# Mutating a nanobody against ribonuclease HII

A tryptophan on one of the target's helices marks this binding site, and the starting nanobody gathers loop and framework side chains around its ring. The target is ribonuclease HII from Cyanophyceae. Every structure here is predicted, and each change in binding is a model's judgment of that structure rather than a measurement.

Target sequence: MPITPTLEQESRLWQQGLSRVAGVDEVGRGCWAGPVVAAAVVLPPGLAQADQIPLVRDSKTLNARQRQALAPQIMSQCLRWGLGLATVTEIDWLNIQQATYLAMQRALEQVTPWDYALVDGTLSAKTNLGGAWQAIVRGDTQCYSIACAAILAKVSRDQWLSHLGHRYPEYGWERNKGYGTREHQQALQRLGVTPWHRQSFGPIRAIGFGRGKGEPDRC

Starting nanobody: QVQLVESGGGLVQAGGSLRLSCAASGFTIYTYAMAWYRQAPGKEREWVAAIVSSLGVERYADSVKGRFTISRDNAKNTVYLQMNSLKPEDTAVYYCNVQLFRPGLRVEGYWGQGTQVTVSA

Predicted starting complex, target first:
């Protein structure tokens, strides 16, 4: 049976009187192109497990059509939700880890005020997200609010990359969403990097340096 | 309405120090990444340092590490660049930059007008 996230962590916090609990997740951390995007989701306190949207689960097990259909349902169930982004430039200035935290802060700012955040993954205890928080390892499989955030972030970033991919069709971003697929790699070797490629990432630096160092194309 | 105003540039002898300021208006700097760039005559604009106040994160280009310090005063909505042990190679116009995140996943970039730093041998 697929793992279905629960409201256990949210309910624990609601019972402590923290009514505005935000679930947070990001998408695009491993991409070679485009921003990293985060979402924050605040559900009505006391939401029953019977009211969970049945298909909300690990977003990796859903296809794009399913995620697109779930997004408006999730939005209508939320008290508040928000998106945050860190640009390619910010990723290159900071690094992907700090840029991801920045995207999460920006998502949480859209749902201000909030009392407590449940955040997917692992974070240093000293990380500042603008309030009290707890990291949940693989939180999108454990916490319903994080699973909702994962879907909203994924749908939003995928749309962003698909629109950009119309301007740069040769890189396959409409399909690969900026990840380092064979198609993306082959396009980089043939055409080089774009302004939307993360120059600080190893695969991009290697391609850019090799192509930009005066090596002639074969005739 | 968004504006970045750099100040604090001037002429200084090699080995000296200067402190640049970037006063921001039209937004609050706390959750935005703010950066310093510089451009020497006839050269491309290059990144120098960046700060995210809300994360307590500072980053530096290799050419300035250990000599330059980026900082902020959130109450004054201002970012600073403390430049120590200045070299003639640091001569440039220094600019601050921000990329503002807007609803709808939009990003708008803003630059200041720059402040001249001249380091004499």
């Amino acid at each position: 049976m697929p793992i279905t996230p629960t409201l256990e962590q949210e309910s624990r916090l609601w019972q402590q009187g923290l009514s505005r609990v935000a679930g947070v997740d990001e998408v695009g951390r491993g991409c070679w192109a485009g921003p990293v995007v985060a979402a924050a989701v605040v559900l009505p306190p006391g939401l029953a497990q019977a009211d969970q949207i049945p298909l909300v689960r690990d977003s990796k097990t859903l296809n794009a059509r399913q995620r697109q259909a779930l997004a408006p349902q999730i939005m209508s169930q939320c008290l508040r939700w928000g998106l945050g982004l860190a640009t390619v430039t910010e990723i290159d200035w900071l690094n992907i880890q700090q840029a991801t935290y920045l995207a999460m802060q920006r998502a949480l700012e859209q749902v201000t005020p909030w009392d407590y955040a449940l955040v997917d993954g692992t974070l240093s205890a000293k990380t500042n997200l603008g309030g009290a928080w707890q990291a949940i390892v693989r939180g999108d499989t454990q916490c319903y609010s994080i699973a909702c955030a994962a879907i909203l972030a994924k749908v939003s970033r995928d749309q962003w990359l698909s629109h950009l991919g119309h301007r740069y069709p040769e890189y396959g971003w409409e399909r690969n969403k900026g990840y380092g697929t064979r198609e993306h790699q082959q396009a980089l070797q043939r055409l080089g990097v774009t302004p939307w490629h993360r120059q600080s990432f190893g695969p991009i630096r290697a391609i850019g340096f090799g192509r930009g160092k005066g090596e002639p194309d074969r005739c | 309405q968004v504006q970045l105003v750099e100040s604090g540039g001037g002429l200084v002898q090699a080995g000296g120090s200067l402190r640049l300021s970037c006063a921001a208006s039209g937004f609050t700097i706390y959750t935005y990444a703010m950066a310093w760039y510089r451009q020497a005559p006839g050269k491309e604009r290059e990144w120098v340092a960046a700060i995210v106040s809300s994360l307590g994160v500072e980053r530096y280009a290799d050419s300035v590490k250990g000599r330059f310090t980026i900082s902020r005063d959130n109450a004054k909505n201002t970012v600073y660049l403390q430049m120590n042990s200045l070299k003639p190679e640091d001569t440039a116009v220094y600019y601050c930059n921000v990329q503002l995140f807007r609803p709808g996943l939009r990003v708008e970039g803003y630059w200041g007008q720059g402040t001249q730093v001249t380091v004499s041998a």

Numbering runs sequentially along each chain, without an antibody scheme. The tryptophan is target W93, surrounded by binder A33, A35, Y37, W47, A50 and N97. Among the nanobody's binding loops, CDR1 reaches target E109, CDR2 lies against L94, Q98, L102 and Q105, and CDR3 covers the strand from L83 to L85.

Each variant adds mutations to the incumbent, the best design so far. Mutated positions always belong to the binder.

## Variant 1: V to L at position 52, F to R at position 101

With leucine in CDR2 and arginine in CDR3, the nanobody is predicted to bind far worse. L52 touches target L94 and L102, as valine does. F101 rests on target L83, G84, L85 and R106, whereas R101 keeps only R106, bringing like charges together. Repulsion and lost packing are plausible causes, though the mutations are not tested separately.

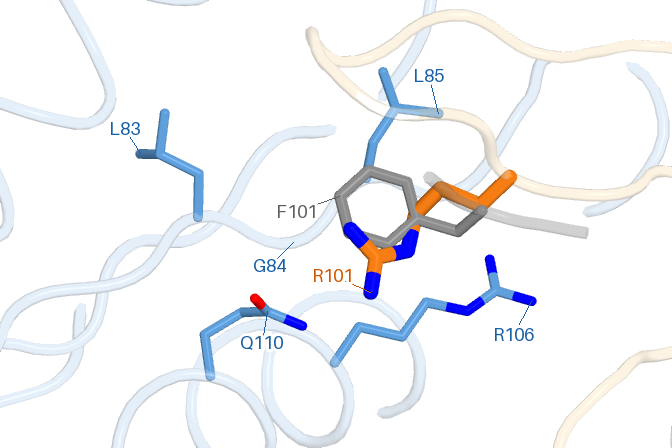
F to R at position 101, with the old side chain gray, the new one orange, and target residues including L83, L85 and R106 blue. In every panel, a dashed line is a polar contact in that particular model; some don't hold up in repeat predictions, and the text doesn't count them.

## Variant 2: A to L at position 35

Computed binding goes down with this larger CDR1 side chain. Leucine still meets target W93, but binder A33 and A50 lose touch with the ring, and Y37 loses its hydrogen bond to it. The extra bulk seems to disturb a close fit, outweighing contacts gained elsewhere.

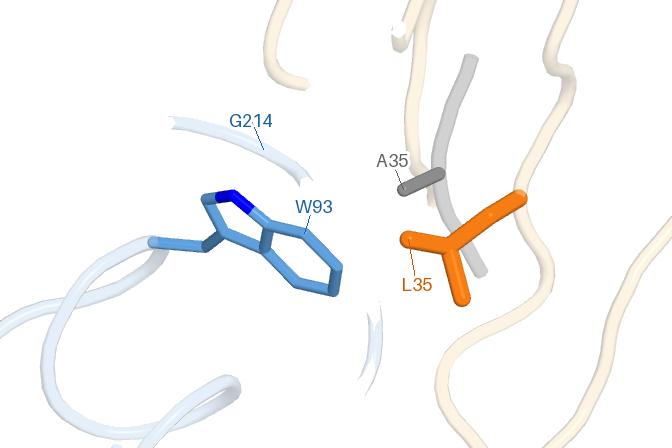
A to L at position 35, with target W93 and G214.

## Variant 3: F to Y at position 101, E to D at position 108

These conservative CDR3 mutations leave predicted binding about the same, so the starting design stays. Y101 hydrogen-bonds to the backbone of target L83 and still covers G84 and L85, but gives up packing against L83 and R106, perhaps an even trade. Neither acid at position 108 holds a steady target contact.

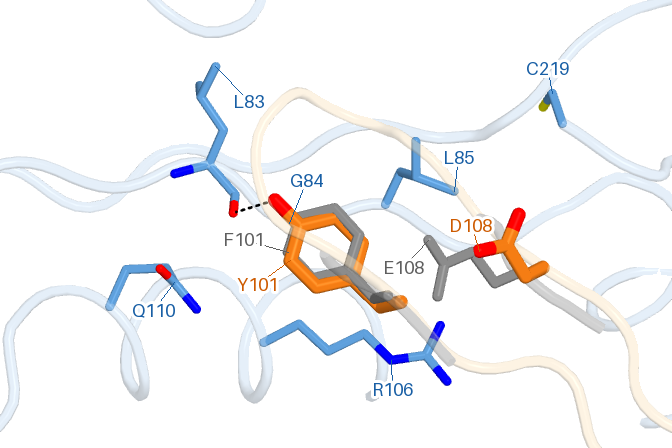
F to Y at position 101 and E to D at position 108, with target L83, G84, L85 and R106.

## Variant 4: A to P at position 33, R to G at position 102

The predicted effect of proline in CDR1 and glycine in CDR3 is strongly negative. In the incumbent, A33 sits against target E90 and W93, while R102 has no lasting contact. The variant cannot be placed reliably, so its contacts offer no explanation. Proline restricts a backbone and glycine loosens it, and either might alter a loop.

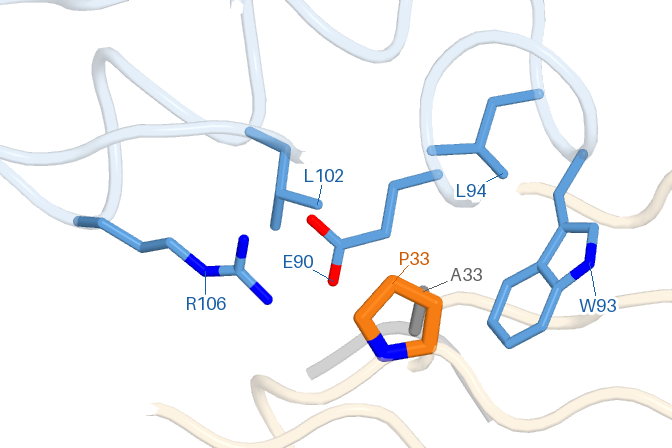
A to P at position 33, with target E90, W93 and L94.

## Variant 5: A to F at position 33, S to N at position 54

Phenylalanine in CDR1 with asparagine in CDR2 is expected to reduce affinity greatly. The modelled arrangement is too uncertain to interpret. A ring may not fit where alanine meets target E90 and W93, or asparagine may upset the hydrogen bonds that S54 makes with target Q105 and N128.

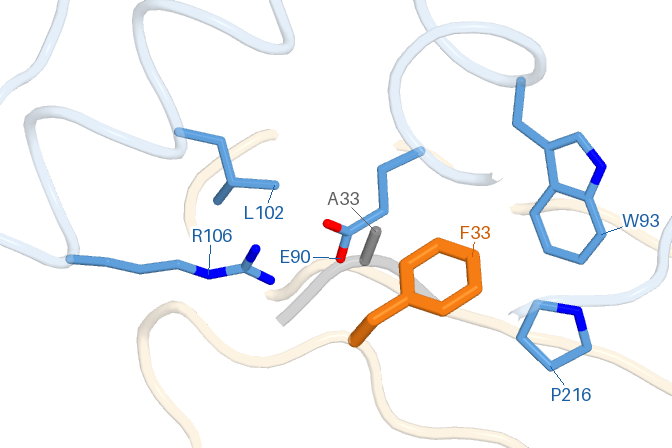
A to F at position 33, with target E90, W93 and L102.

## Variant 6: V to F at position 57

This CDR2 mutation is predicted to bind better and gives a new incumbent. Valine touches only target Q98, while phenylalanine also reaches L94. Nearby, binder R59 gains packing against target W93 and hydrogen bonds to the backbones of D92 and W93. Both the wider nonpolar contact and the neighbor's adjustment probably contribute.

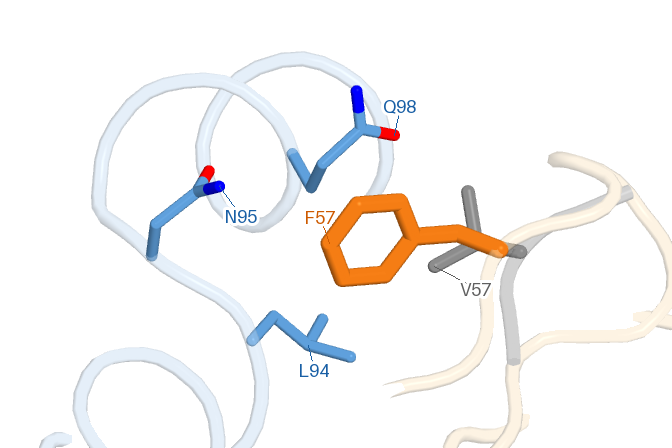
V to F at position 57, with target L94, N95 and Q98.

## Variant 7: M to Y at position 34, A to L at position 35

Enlarging these adjacent CDR1 residues sends computed binding sharply down. In the incumbent, M34 grazes target W93 and A35 rests on it, but neither replacement keeps a steady target contact. The nanobody shifts, A33 leaves target E90 and W93, and binder Y37 loses its hydrogen bond to W93. As in variant 2, crowding is a likely cause.

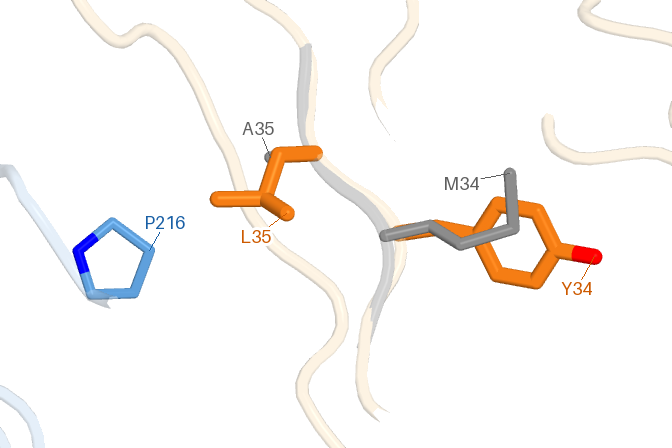
M to Y at position 34 and A to L at position 35, with the old binder overlaid on the new pose and target P216 drawn.

## Variant 8: A to W at position 33, N to I at position 97

Tryptophan in CDR1 and isoleucine in CDR3 have a large negative predicted effect. Both original residues lie against target W93, and the variant yields no trustworthy pose. Too much bulk beside that ring is a reasonable guess, but the blame cannot be divided.

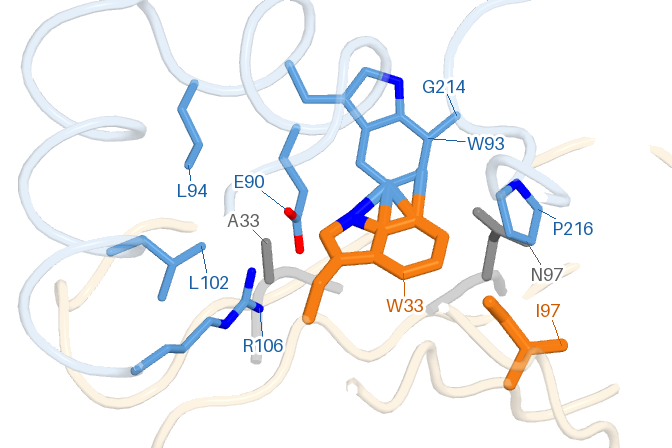
A to W at position 33 and N to I at position 97, with target E90, W93 and L94.

## Variant 9: L to I at position 55, L to S at position 105

Replacing these leucines in CDR2 and CDR3 is expected to reduce affinity steeply. I55 retains target Q98 and L102 but loses Y101 and Q105. Binder L105 nestles among target V37, L83, L85 and S156, with a backbone hydrogen bond to W160, whereas serine merely brushes W160. A small polar residue probably leaves this largely nonpolar patch uncovered, although isoleucine's different branching may also matter.

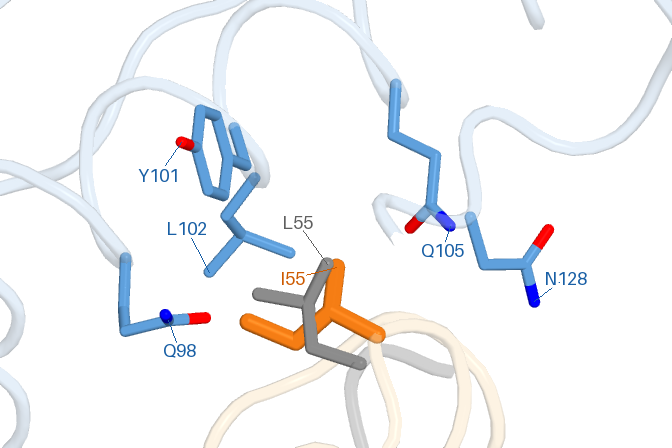
L to I at position 55, with target Q98, Y101, L102 and Q105.

## Variant 10: S to N at position 54, Q to M at position 99

The variant with asparagine in CDR2 and methionine in CDR3 is predicted to bind much worse. S54 hydrogen-bonds to target Q105 and N128, and Q99 lies against target T89, E90 and W93. No dependable structure shows what replaces these contacts. Asparagine also appears in variant 5, which makes it suspect without isolating it.

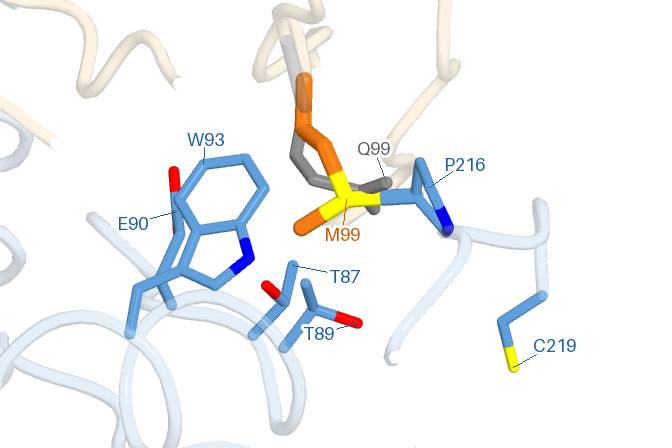
Q to M at position 99, with target T89, E90 and W93.

## Variant 11: F to T at position 57, F to L at position 101

Computed binding goes down when these aromatic rings leave CDR2 and CDR3. T57 gains a hydrogen bond to target Q98 but no longer reaches L94. L101 keeps target G84 and L85 while losing L83 and R106. The new polar contact apparently cannot repay the combined loss of packing.

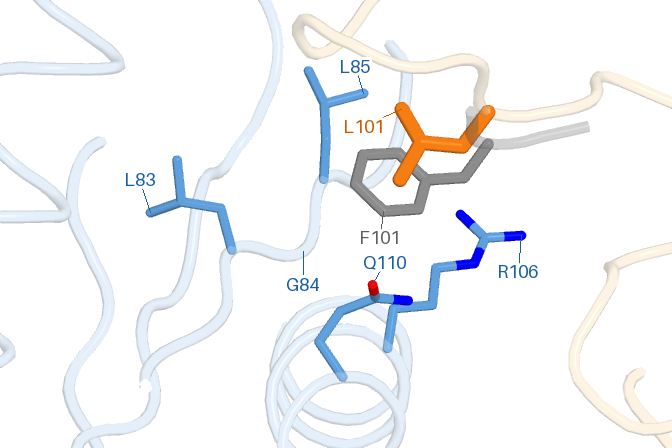
F to L at position 101, with target L83, G84, L85 and R106.

## Variant 12: A to S at position 33, Q to R at position 99

For serine in CDR1 with arginine in CDR3, the predicted effect is heavily negative. S33 preserves alanine's packing and adds a hydrogen bond to target E90. R99 keeps target T89 but loses E90 and W93, and binder Y37 lets go of W93 altogether. Although arginine near a glutamate looks attractive, disruption around the tryptophan seems to dominate.

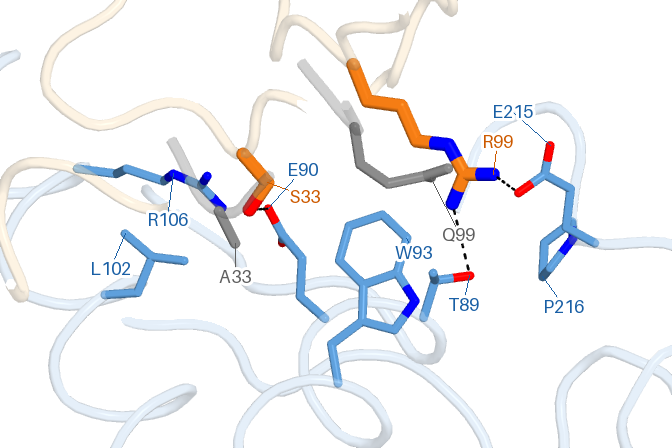
A to S at position 33 and Q to R at position 99, with target T89, E90 and W93.

## Variant 13: Q to H at position 99

Histidine at this CDR3 position leaves computed binding essentially unchanged, and variant 6 remains the incumbent. Like glutamine, it touches target T89, but it exchanges E90 and W93 for D217. The old and new contacts may be of similar worth.

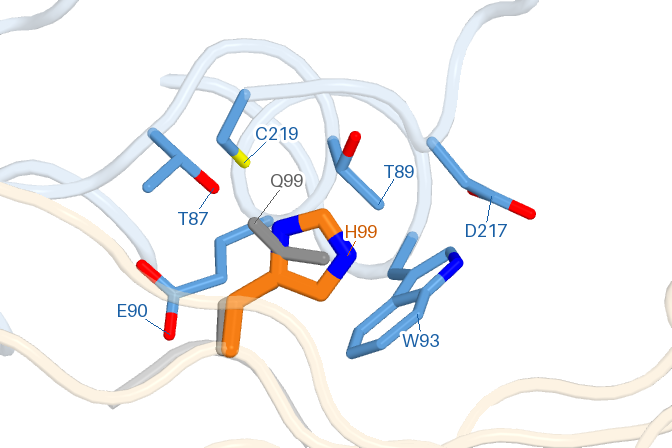
Q to H at position 99, with target T89, E90, W93 and D217.

## Variant 14: T to S at position 31, F to Y at position 101

Serine in CDR1 and tyrosine in CDR3 are together expected to enhance affinity, and both carry forward. T31 packs against target E109 and hydrogen-bonds to it, while S31 only skims target L102, R106 and E109. Y101 trades packing against target L83 and G84 for a hydrogen bond to the L83 backbone, keeping L85 and R106. That bond also forms in variant 3 without a gain, so the contacts do not fully explain this result.

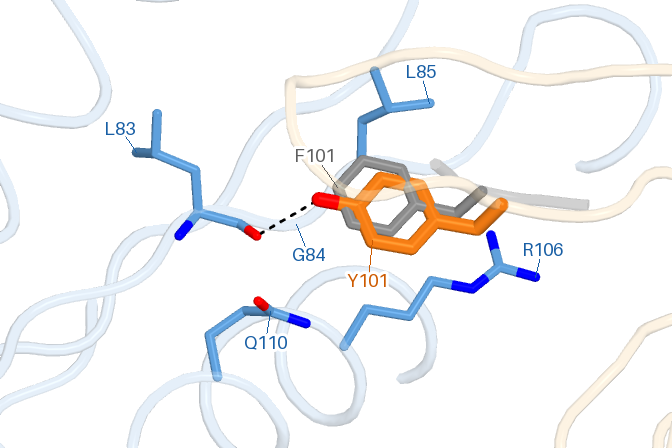
F to Y at position 101, with target L83, L85 and R106.

## Variant 15: I to S at position 29, F to V at position 57

The predicted effect of another CDR1 serine and a return to valine in CDR2 is positive, making this the incumbent. I29 has no steady partner, but S29 hydrogen-bonds to target E109. Binder Y30 also gains packing and a backbone hydrogen bond there. Meanwhile V57 gives up target L94, and binder R59 loses its bonds to the target backbone at D92 and W93. Since phenylalanine beats valine in variant 6, the gain plausibly comes from serine, whose hydroxyl suits a carboxylate.

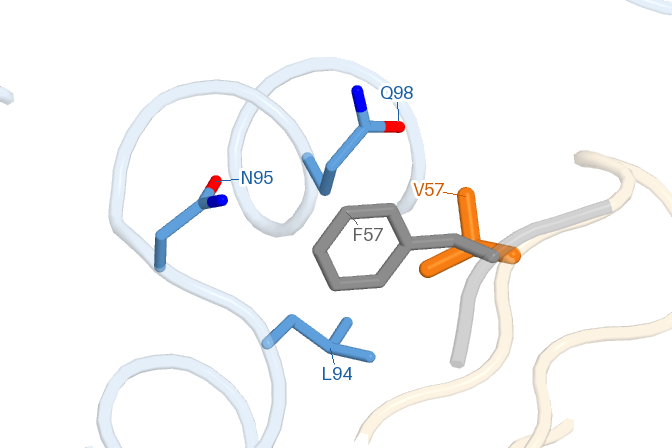
F to V at position 57, with target L94, N95 and Q98.

## Variant 16: Q to H at position 99

With histidine placed in this incumbent's CDR3, computed binding goes up, and the mutation is kept. Here glutamine touches target E90 and W93 and makes a backbone hydrogen bond to R106. Histidine loses that bond but keeps the packing, adds target T89 and hydrogen-bonds to E90. The E90 bond is absent in variant 13, suggesting that the intervening mutations change how the ring sits.

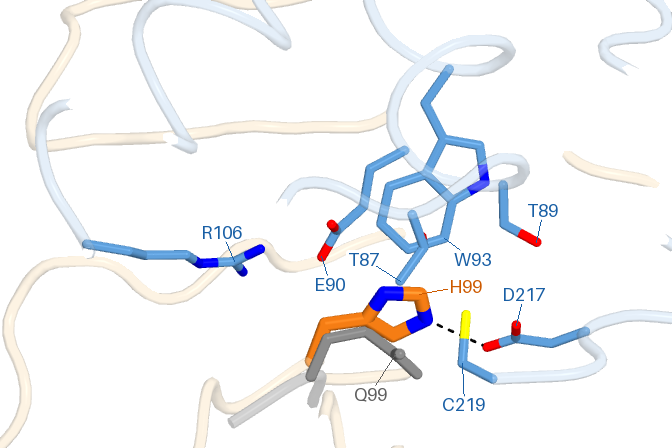
Q to H at position 99, with target T89, E90, W93 and R106.

## The resulting nanobody

Variant 16 is the best design overall and is predicted to bind far better than the start, with a confidently modelled interface. It carries I to S at position 29, T to S at position 31, Q to H at position 99 and F to Y at position 101.

Final sequence: QVQLVESGGGLVQAGGSLRLSCAASGFTSYSYAMAWYRQAPGKEREWVAAIVSSLGVERYADSVKGRFTISRDNAKNTVYLQMNSLKPEDTAVYYCNVHLYRPGLRVEGYWGQGTQVTVSA

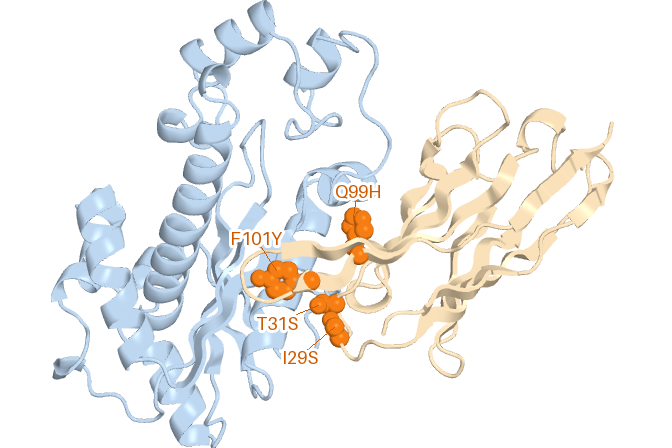
The whole final complex, with the target pale blue, the binder pale orange and side chains that differ from the start as orange spheres.

## What this target wants from a binder

The predictions favor a snug seat for target W93, with small residues at binder positions 33, 35 and 50 and the aromatic Y37 and W47 alongside. Near the target's glutamates they favor hydrogen-bond donors: serines at 29 and 31 for E109 and, in that background, histidine at 99 for E90.

Over the target's L83 to L85 strand, the preferred designs hold an aromatic ring at binder position 101 and leucine at 105. In CDR2 they retain nonpolar V52 and L55 and the hydrogen-bonding S54. Position 57 accepts valine or phenylalanine, with the ring ahead in the only direct comparison.

The predictions argue against leucine at 35. On the less certain evidence of paired mutations, they also discourage replacing binder A33, S54 or L105, putting methionine or arginine at 99, and placing a positive charge beside target R106.